The target, an HD/PDEase domain-containing protein: MTLDPETEQRIDEPVSAEAVRDTRLTPSEAIRGMQIKLPVRGNRKLRRVLERANGDPVLKAWWHVANVNAVVRMQINDHSWVHIQIVANIALKLLRQLTKHGVEPSLVRDYGMSDDDAEVVVVLSALMHCVGMSVHRRGHEDFSLFLSEPKMRELLDGIYDEPERTVVVSEVLQAITSHRSDGEPLALEAGILRVADALDMAKGRSRIPFERGSVSMHSLSAAAIDEVIIDDGADKPVRIEIVMNNSSGLFQVDGLLKAKLRGSGLEPYVEVIAHIDTENEKRLVPVYRLDA

The starting binder, a 78-residue minibinder: MEIIVSESYVNSVLENAEGYAKYFKKRIESGKGDEDDKVFARVFKRFIYYLKEYYKKNDDEETKELIKHILDMIKGLE

Predicted structure:
């Protein structure tokens, strides 16, 4: 059997057993184990927001419904709370790497708020960015705005007074609406969400389509990514290292990640390294440049 | 933005290049290609052009001929 694209067929096989069990649970059973864990450290506002989100059955139900729509009904990439967990952690890590290297969040620069407040913005952005998939894939960014705006005002009640609460909510809504590759992030925090969303690309993201026997290039390239590592860069604040098991990973990195990085506002701060094999081979590869 | 790739990555792309070219040609020309296929075809095309320049002064005539062949296969893809 070959993976010839000309023989690719829609696969009439069931979704993986794990995904099927998730969708056959009652809603209460499905959300019971959901808990977003982040290194909140000394950020008391972020801790309070995260505690409230983890105690909110409405938010968790939206994540569950979004995943049923994505995986079971549309047979596309995972939109589960695990995705949300990964994106929130990446977004927080990116922000902290940037502030560690002296990059000022837009919330600080433009509103005189704090780094801690910018952390609330990027984490909330991750928690809310795909809730509109609970309604429909088409237009889901707009649906995310409608669902998340009143929810965020509820989650932030007593943590922020007006006008700061409205500033935080507004910055999250901008991040959500602009996180697609054709969006136009207006703030550092929005660009962080966009890139963080793109960086959830390791094997767990591809498992559902790959396990169904899909041979699409999107599914194959997603399965090629073993690990995404975020660390200090040599010349820039952030290095993103992508470890791959085959050459089709090129399409994830240069196709999808690069498209999200372009126009994100993170370009001056981020370097990307992609490799397949041993560290010995990494030292032989010349740097090549791609047009933006 | 600069992307740093390993020599093994380059070799793997070249080893699979005919398969990738056939896939994209079939999908795009048949009208069945989605937005990802179009994006990925552009990525593939750009990377192969980069390799053409990279191998321009290289003595490896087999690799240069392979690259030329792949470029001919993907001529006209967007």
């Amino acid at each position: 059997m070959t993976l010839d694209p000309e023989t690719e067929q829609r696969i009439d096989e069931p979704v993986s057993a794990e995904a099927v069990r998730d969708t056959r649970l009652t809603p209460s059973e499905a959300i019971r184990g959901m808990q977003i864990k982040l290194p909140v450290r000394g950020n008391r506002k972020l801790r309070r927001v995260l505690e409230r989100a983890n105690g909110d059955p409405v938010l968790k139900a939206w994540w569950h419904v979004a995943n049923v729509n994505a995986v079971v009904r549309m047979q596309i990439n995972d939109h589960s709370w695990v995705h949300i967990q990964i994106v929130a952690n990446i977004a927080l890590k990116l922000l902290r790497q940037l502030t560690k290297h002296g990059v000022e969040p837009s919330l600080v620069r433009d509103y005189g708020m704090s780094d801690d407040d910018a952390e609330v913005v990027v984490v909330l952005s991750a928690l809310m960015h795909c809730v509109g998939m609970s309604v429909h894939r088409r237009g889901h960014e707009d649906f995310s705005l409608f669902l998340s705006e009143p929810k965020m005002r509820e989650l932030l009640d007593g943590i922020y007074d007006e006008p700061e609460r409205t500033v935080v909510v507004s910055e999250v809504l901008q991040a959500i609406t602009s996180h697609r590759s054709d969006g136009e992030p207006l703030a550092l925090e929005a660009g962080i969400l966009r890139v963080a969303d793109a960086l959830d690309m390791a094997k767990g993201r591809s498992r559902i389509p790959f396990e169904r026997g899909s041979v699409s290039m999107h599914s194959l390239s997603a399965a090629a990514i073993d690990e995404v590592i975020i660390d200090d860069g040599a010349d820039k604040p952030v290095r993103i290292e992508i470890v791959m098991n085959n050459s089709s990973g090129l399409f994830q990195v240069d196709g999808l990640l690069k498209a999200k990085l372009r126009g994100s506002g993170l370009e001056p701060y981020v370097e990307v390294i992609a490799h397949i094999d041993t560290e010995n081979e990494k030292r032989l590869v010349p740097v090549y440049r791609l047009d933006a | 933005m600069e992307i740093i790739v390993s020599e093994s990555y380059v070799n793997s792309v070249l080893e699979n290049a005919e398969g990738y070219a056939k896939y994209f040609k079939k999908r795009i020309e048949s009208g069945k290609g989605d937005e990802d296929d179009k994006v990925f075809a552009r990525v593939f095309k750009r990377f192969i052009y980069y390799l053409k320049e990279y191998y321009k002064k290289n003595d490896d005539e087999e690799t240069k001929e392979l690259i030329k062949h792949i470029l001919d296969m993907i001529k006209g893809l967007e």

The site combines helical residues of the target, including Met217, His218 and much of the stretch from Ser247 to Leu261, with strands at Val272 to Ile276 and Tyr288 to Leu290. Residues numbered above 200 are always the target's.

Every structure and every verdict on binding here is computed rather than measured. Each variant is compared with the parent sequence, the best design up to that point, beginning with a starting binder that the modelling cannot place reliably on the target.

## Position 4

What's the predicted binding outcome of I4V, which shortens a residue in the binder's strand whose contacts are not yet defined?

No meaningful shift, and the parent sequence stays. Val4 is modelled against the target's Ile273, with backbone hydrogen bonds to Val272 and Ala274. Such strand pairing uses main-chain atoms that isoleucine also offers, which may be why the edit adds nothing.

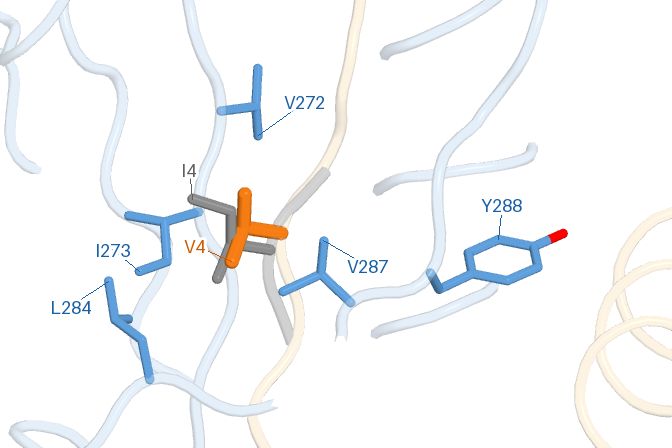
I4V near Val272 and Ile273, with the old side chain gray, the new one orange and the target's residues blue. The close-ups each come from a single predicted structure, whose polar contacts are dashed; the discussion ignores those that don't recur across predictions.

## Position 6

Ser6, in a binder loop, has no established partners either. How would S6L change the interaction with the target?

It likely wouldn't change it, so serine is kept. The variant still has no dependable placement, leaving no contacts to interpret.

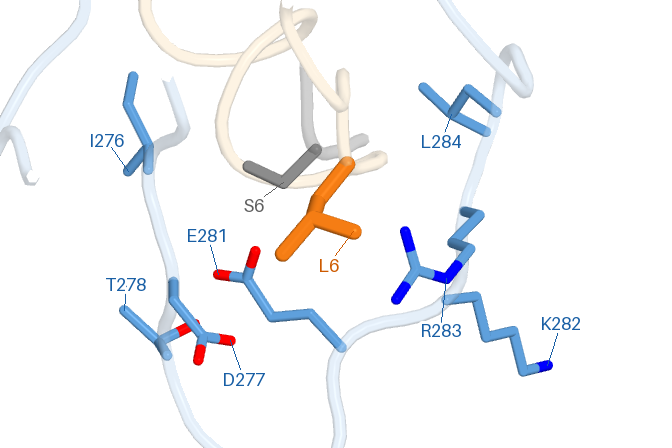
S6L near the target's Ile276, Glu281 and Leu284, with the old binder laid onto the new pose.

## Position 9

Tyr9 lies in the binder's first helix, again without defined contacts. Does the Y9L variant show enhanced predicted affinity over the parent sequence?

Yes, enhanced, and Y9L is carried forward. Leu9 nestles among the target's Met244, Ser247, Ala274, His275 and Ile276, where helix meets strand. A compact, nonpolar side chain probably suits this recess better than a long ring tipped with a hydroxyl.

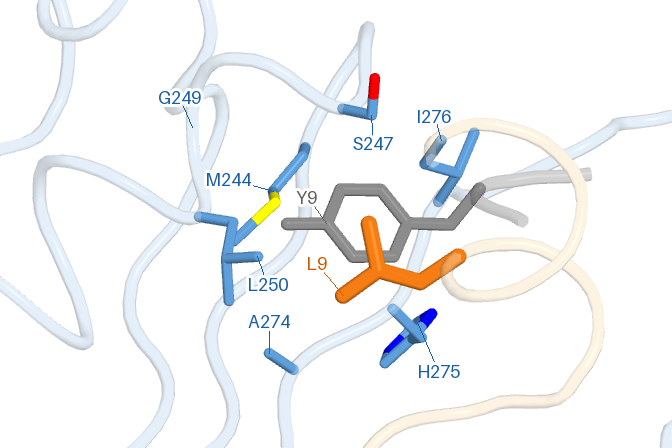
Y9L among the target's Met244, Ser247, Ala274 and Ile276.

## Position 50

Tyr50, in the binder's second helix, has no consistent contact with the target. Is the Y50F variant, which lacks the hydroxyl, a poorer predicted binder?

No, an equivalent one, and tyrosine stays. Phe50 rests against the target's Val287 and Tyr288, and the binder's Ser8 gains a hydrogen bond to Glu281. New contacts do not always bring a predicted gain.

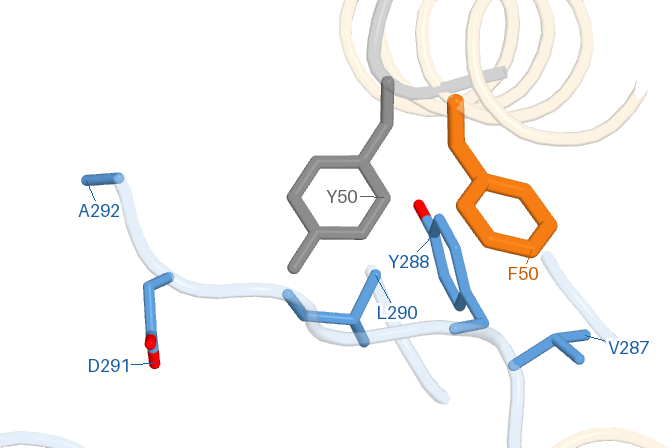
Y50F beside the target's Val287 and Tyr288.

## Position 44

Phe44, in the second helix, leans on the target's Phe251. Would you rate F44H as positive, negative or null for affinity?

Strongly negative, by prediction, and the edit is dropped. The binder can no longer be placed with confidence. Histidine's ring is smaller and more polar, so it is probably a poor substitute in a hydrophobic contact.

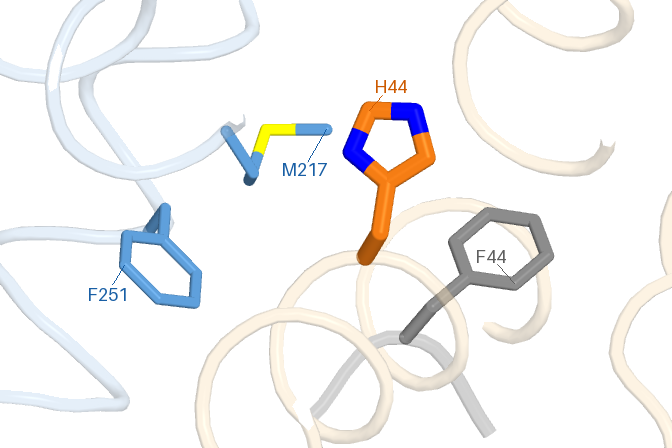
F44H with the target's Met217 and Phe251.

## Position 47

One helical turn along, Phe47 touches the target's Leu250. If F47W were the only difference from the parent sequence, would binding remain the same?

No, it is predicted to increase greatly, and Trp47 joins the parent sequence. It covers Leu250 and Phe251 and hydrogen-bonds to Asp254. Elsewhere in the binder, Leu9 reaches Leu250 and Ser12 forms a backbone hydrogen bond with Ser247, while Val43 leaves Phe251. The indole likely suits this spot by offering both a broad nonpolar face and an NH for the neighbouring carboxylate.

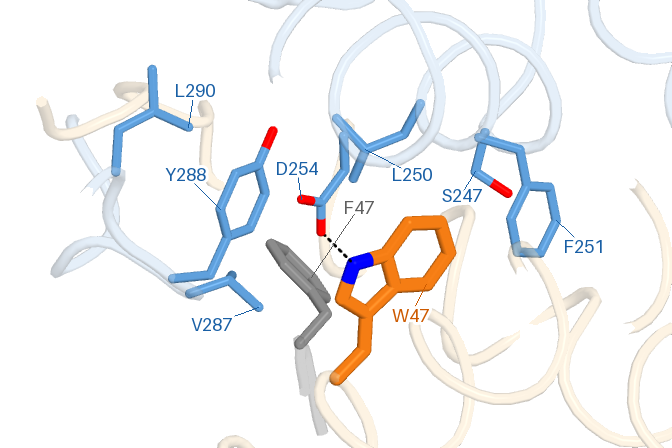
F47W with the target's Leu250, Phe251 and Asp254.

## Position 40

Phe40, also in the second helix, is surrounded by the target's Met217, His218, Phe251, Gly255 and Leu256. What's the predicted binding outcome of F40Y?

A reduction, so phenylalanine stays. Tyr40 hydrogen-bonds to His218 but loses Gly255 and Leu256, and the binder's Asp36 loses its own bond to His218. Tyr50 gains contact with Arg289, including a backbone hydrogen bond, without making up the loss. The added hydroxyl may simply displace an existing partner of the histidine.

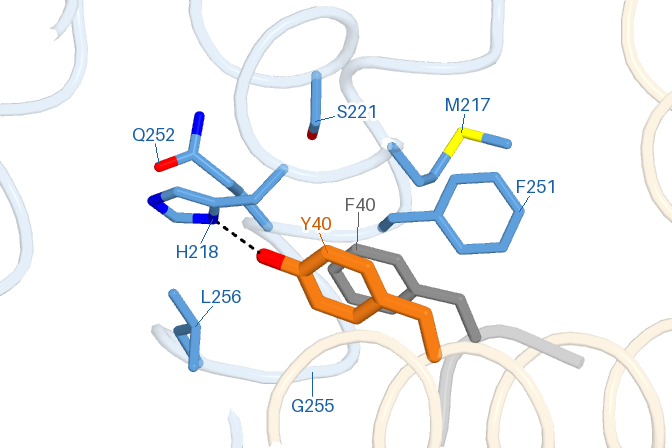
F40Y among the target's Met217, His218, Phe251 and Leu256.

## Position 10

Val10, in the first helix, makes no lasting contact with the target. How would V10M change the interaction?

It is expected to strengthen it, and Met10 is carried forward. The methionine meets the target's Tyr288, while the binder's Trp47 now also lies against Asp254. A long, flexible side chain can plausibly reach an aromatic surface that valine cannot.

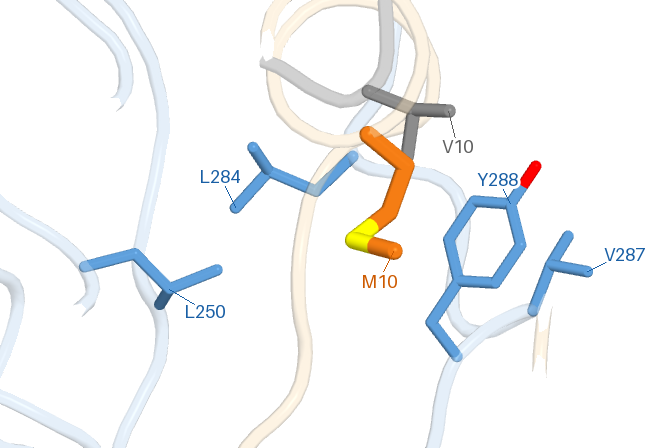
V10M near the target's Leu250, Val287 and Tyr288.

## Position 36

Asp36, in the second helix, touches the target's His218 and hydrogen-bonds to it. Does the D36E variant show enhanced predicted affinity?

No, comparable, and aspartate remains. Glu36 preserves the bond and also touches Leu256. Either length of acidic side chain appears able to serve the histidine.

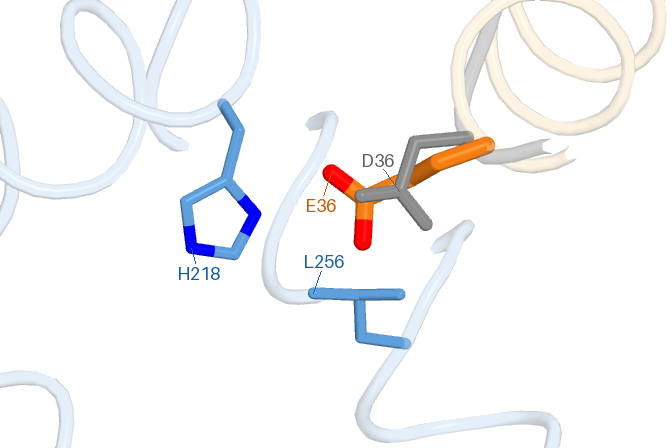
D36E with the target's His218 and Leu256.

## Position 9 with isoleucine

Leu9 now contacts the target's Met244, Ser247, Leu250, Ala274, His275 and Ile276. Is the L9I variant a poorer predicted binder than the parent sequence?

Yes, a poorer one, so leucine stays. Ile9 has the same neighbours, and the binder even adds contacts from Ile3 to Leu290, Ser6 to Glu281 and Trp47 to Tyr288. The contacts therefore don't explain the result. Isoleucine branches closer to the backbone, which might suit the recess or the helix less well.

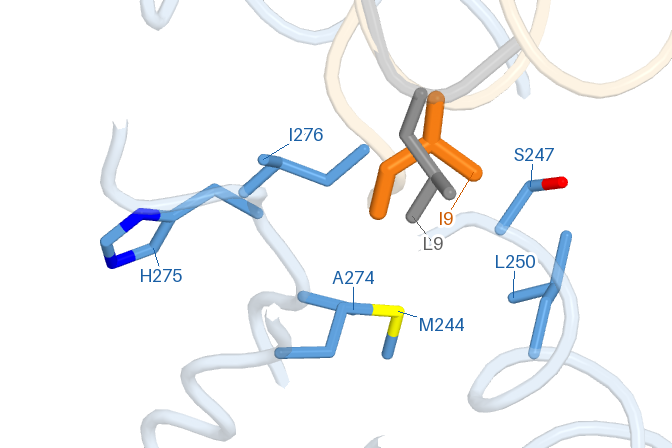
L9I among the target's Met244, Leu250, Ala274 and Ile276.

## Position 47 with threonine

Trp47 lies against the target's Leu250, Phe251, Asp254 and Leu290, with its hydrogen bond to Asp254. Is W47T positive, negative or null for affinity?

Negative, most likely, and it is not kept. Thr47 trades all of these for a hydrogen bond to Tyr288. The binder's Val5 and Leu9 lose Leu250 and Phe40 loses Gly255, though Val43 regains Phe251. The indole seems to help seat its neighbours as well as itself.

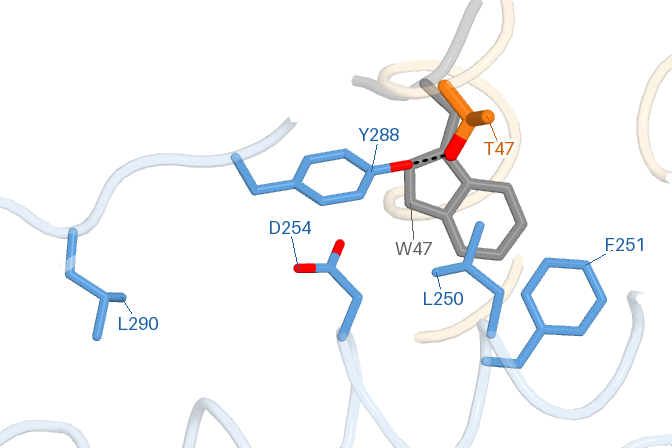
W47T with the target's Leu250, Phe251, Asp254 and Tyr288.

## Position 47 with phenylalanine

Trp47 still spans the target's Leu250, Phe251, Asp254 and Leu290. If W47F were the only difference, with Met10 now present, would binding remain the same?

No, it is predicted to decrease sharply, and tryptophan stays. Phe47 touches only Leu250. The binder's Val5 and Leu9 lose that residue and Leu9 also loses His275, while Val43 returns to Phe251. An aromatic ring alone is apparently not enough, although the contacts don't show why phenylalanine costs more than threonine.

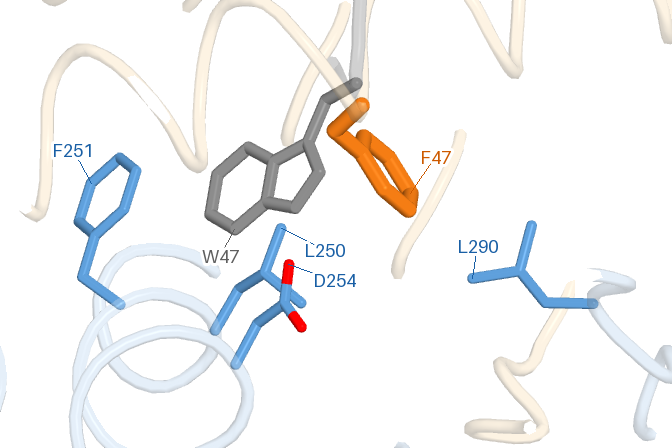
W47F with the target's Leu250, Phe251, Asp254 and Leu290.

## Position 40 alongside Met10

Phe40 still sits among the target's Met217, His218, Phe251, Gly255 and Leu256. What's the predicted outcome of F40Y now that the parent sequence has Met10?

A reduction again, and the edit is set aside. Tyr40 keeps Leu256 this time, but once more loses Gly255 and bonds to His218 as the binder's Asp36 lets go. The repeat supports the inference that hydroxyl and carboxylate compete for the histidine.

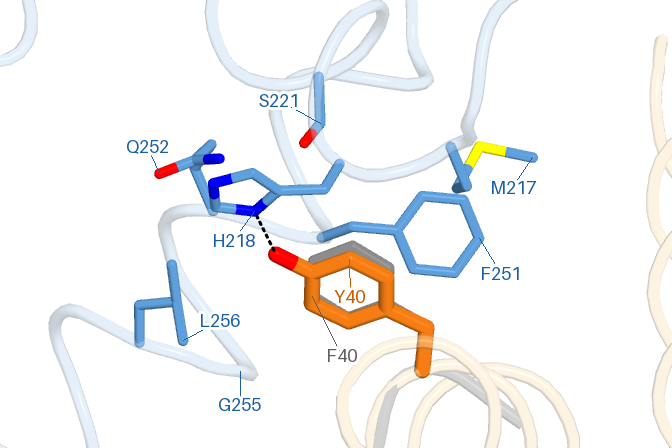
F40Y with the target's His218, Phe251, Gly255 and Leu256.

## Position 9 with glutamine

Leu9 occupies the recess lined by the target's Met244, Ser247, Leu250 and Ala274 to Ile276. How would L9Q change the interaction?

It is predicted to weaken it greatly, so Leu9 stays. Gln9 retains only Met244, Leu250 and Ile276. The binder's Ser6 loses its backbone hydrogen bond to Ala274 and its contact with His275, while Tyr23 picks up Ser216. A polar amide in this largely nonpolar recess probably unsettles the adjoining strand pairing.

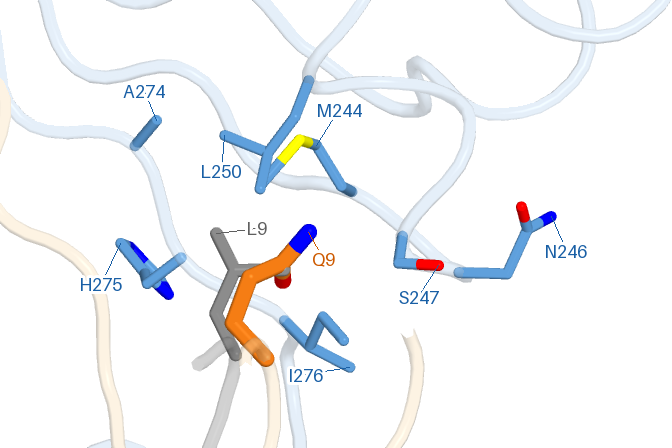
L9Q among the target's Met244, Leu250, Ala274 and Ile276.

## Position 46

Arg46, in the second helix, forms a salt bridge with the target's Asp254 but also lies near the positively charged Lys258. Does the R46M variant show enhanced predicted affinity?

No, diminished, and arginine is retained. Met46 finds no regular partner on the target. The salt bridge is apparently worth more than any relief from repulsion by the lysine.

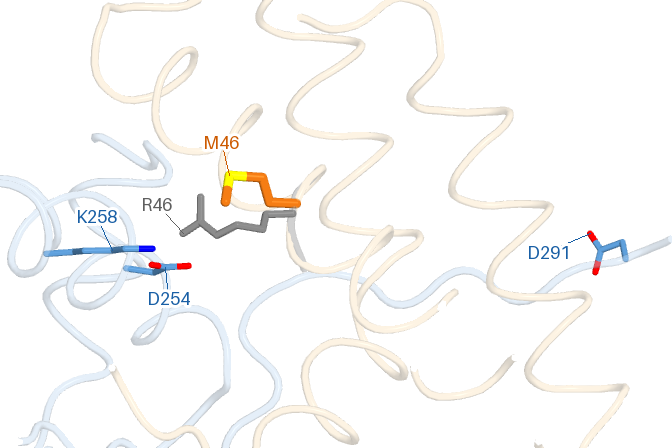
R46M near the target's Asp254 and Lys258.

## Position 50 with glutamate

Tyr50 now rests on the target's Arg289 and Leu290 and hydrogen-bonds to the Arg289 backbone. Is the Y50E variant a poorer predicted binder?

No, an equivalent one, and the parent sequence is unchanged. Glu50 only grazes Arg289, Leu290 and Asp291. Since phenylalanine was also neutral here earlier, this position probably contributes little.

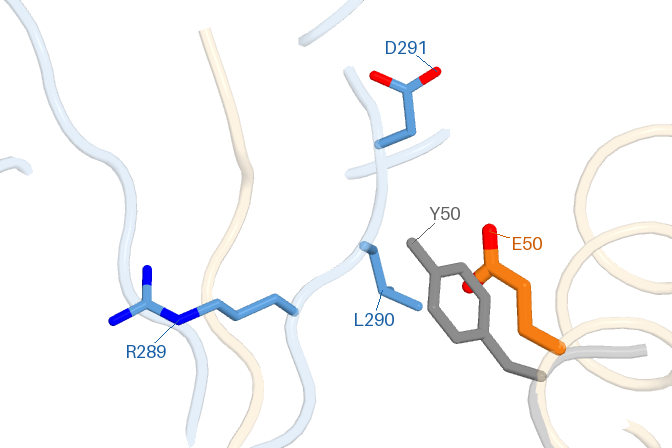
Y50E near the target's Arg289, Leu290 and Asp291.

## The resulting design

The best design carries Y9L, V10M and F47W. It is predicted to bind far better than the starting binder, with a confidently modelled interface.

Its sequence: MEIIVSESLMNSVLENAEGYAKYFKKRIESGKGDEDDKVFARVFKRWIYYLKEYYKKNDDEETKELIKHILDMIKGLE

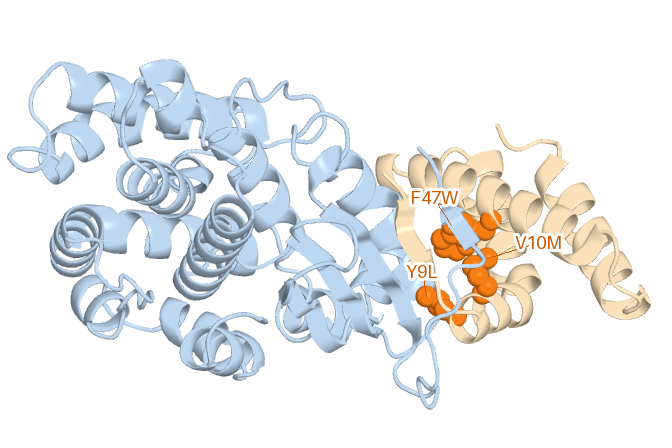
The whole final complex, with the target pale blue, the binder pale orange and the side chains that differ from the start as orange spheres.

## What this target wants

The predictions favor a binder that pairs its backbone with the target's strand at Val272 and Ala274, while its helices cover the nonpolar surface around Leu250 and Phe251. On the binder, they favor leucine at 9 for the recess by Met244 and Ile276, methionine at 10 to reach Tyr288, and phenylalanines at 40 and 44 against Phe251. Position 47 does best with tryptophan, which combines hydrophobic coverage with a hydrogen bond to Asp254.

Among the charged residues, they favor arginine at 46 for Asp254 and accept either aspartate or glutamate at 36 for His218. Position 50 tolerates quite different side chains.

They argue against tyrosine, isoleucine or glutamine at 9, a hydroxyl at 40, histidine at 44, losing the charge at 46, and phenylalanine or threonine at 47.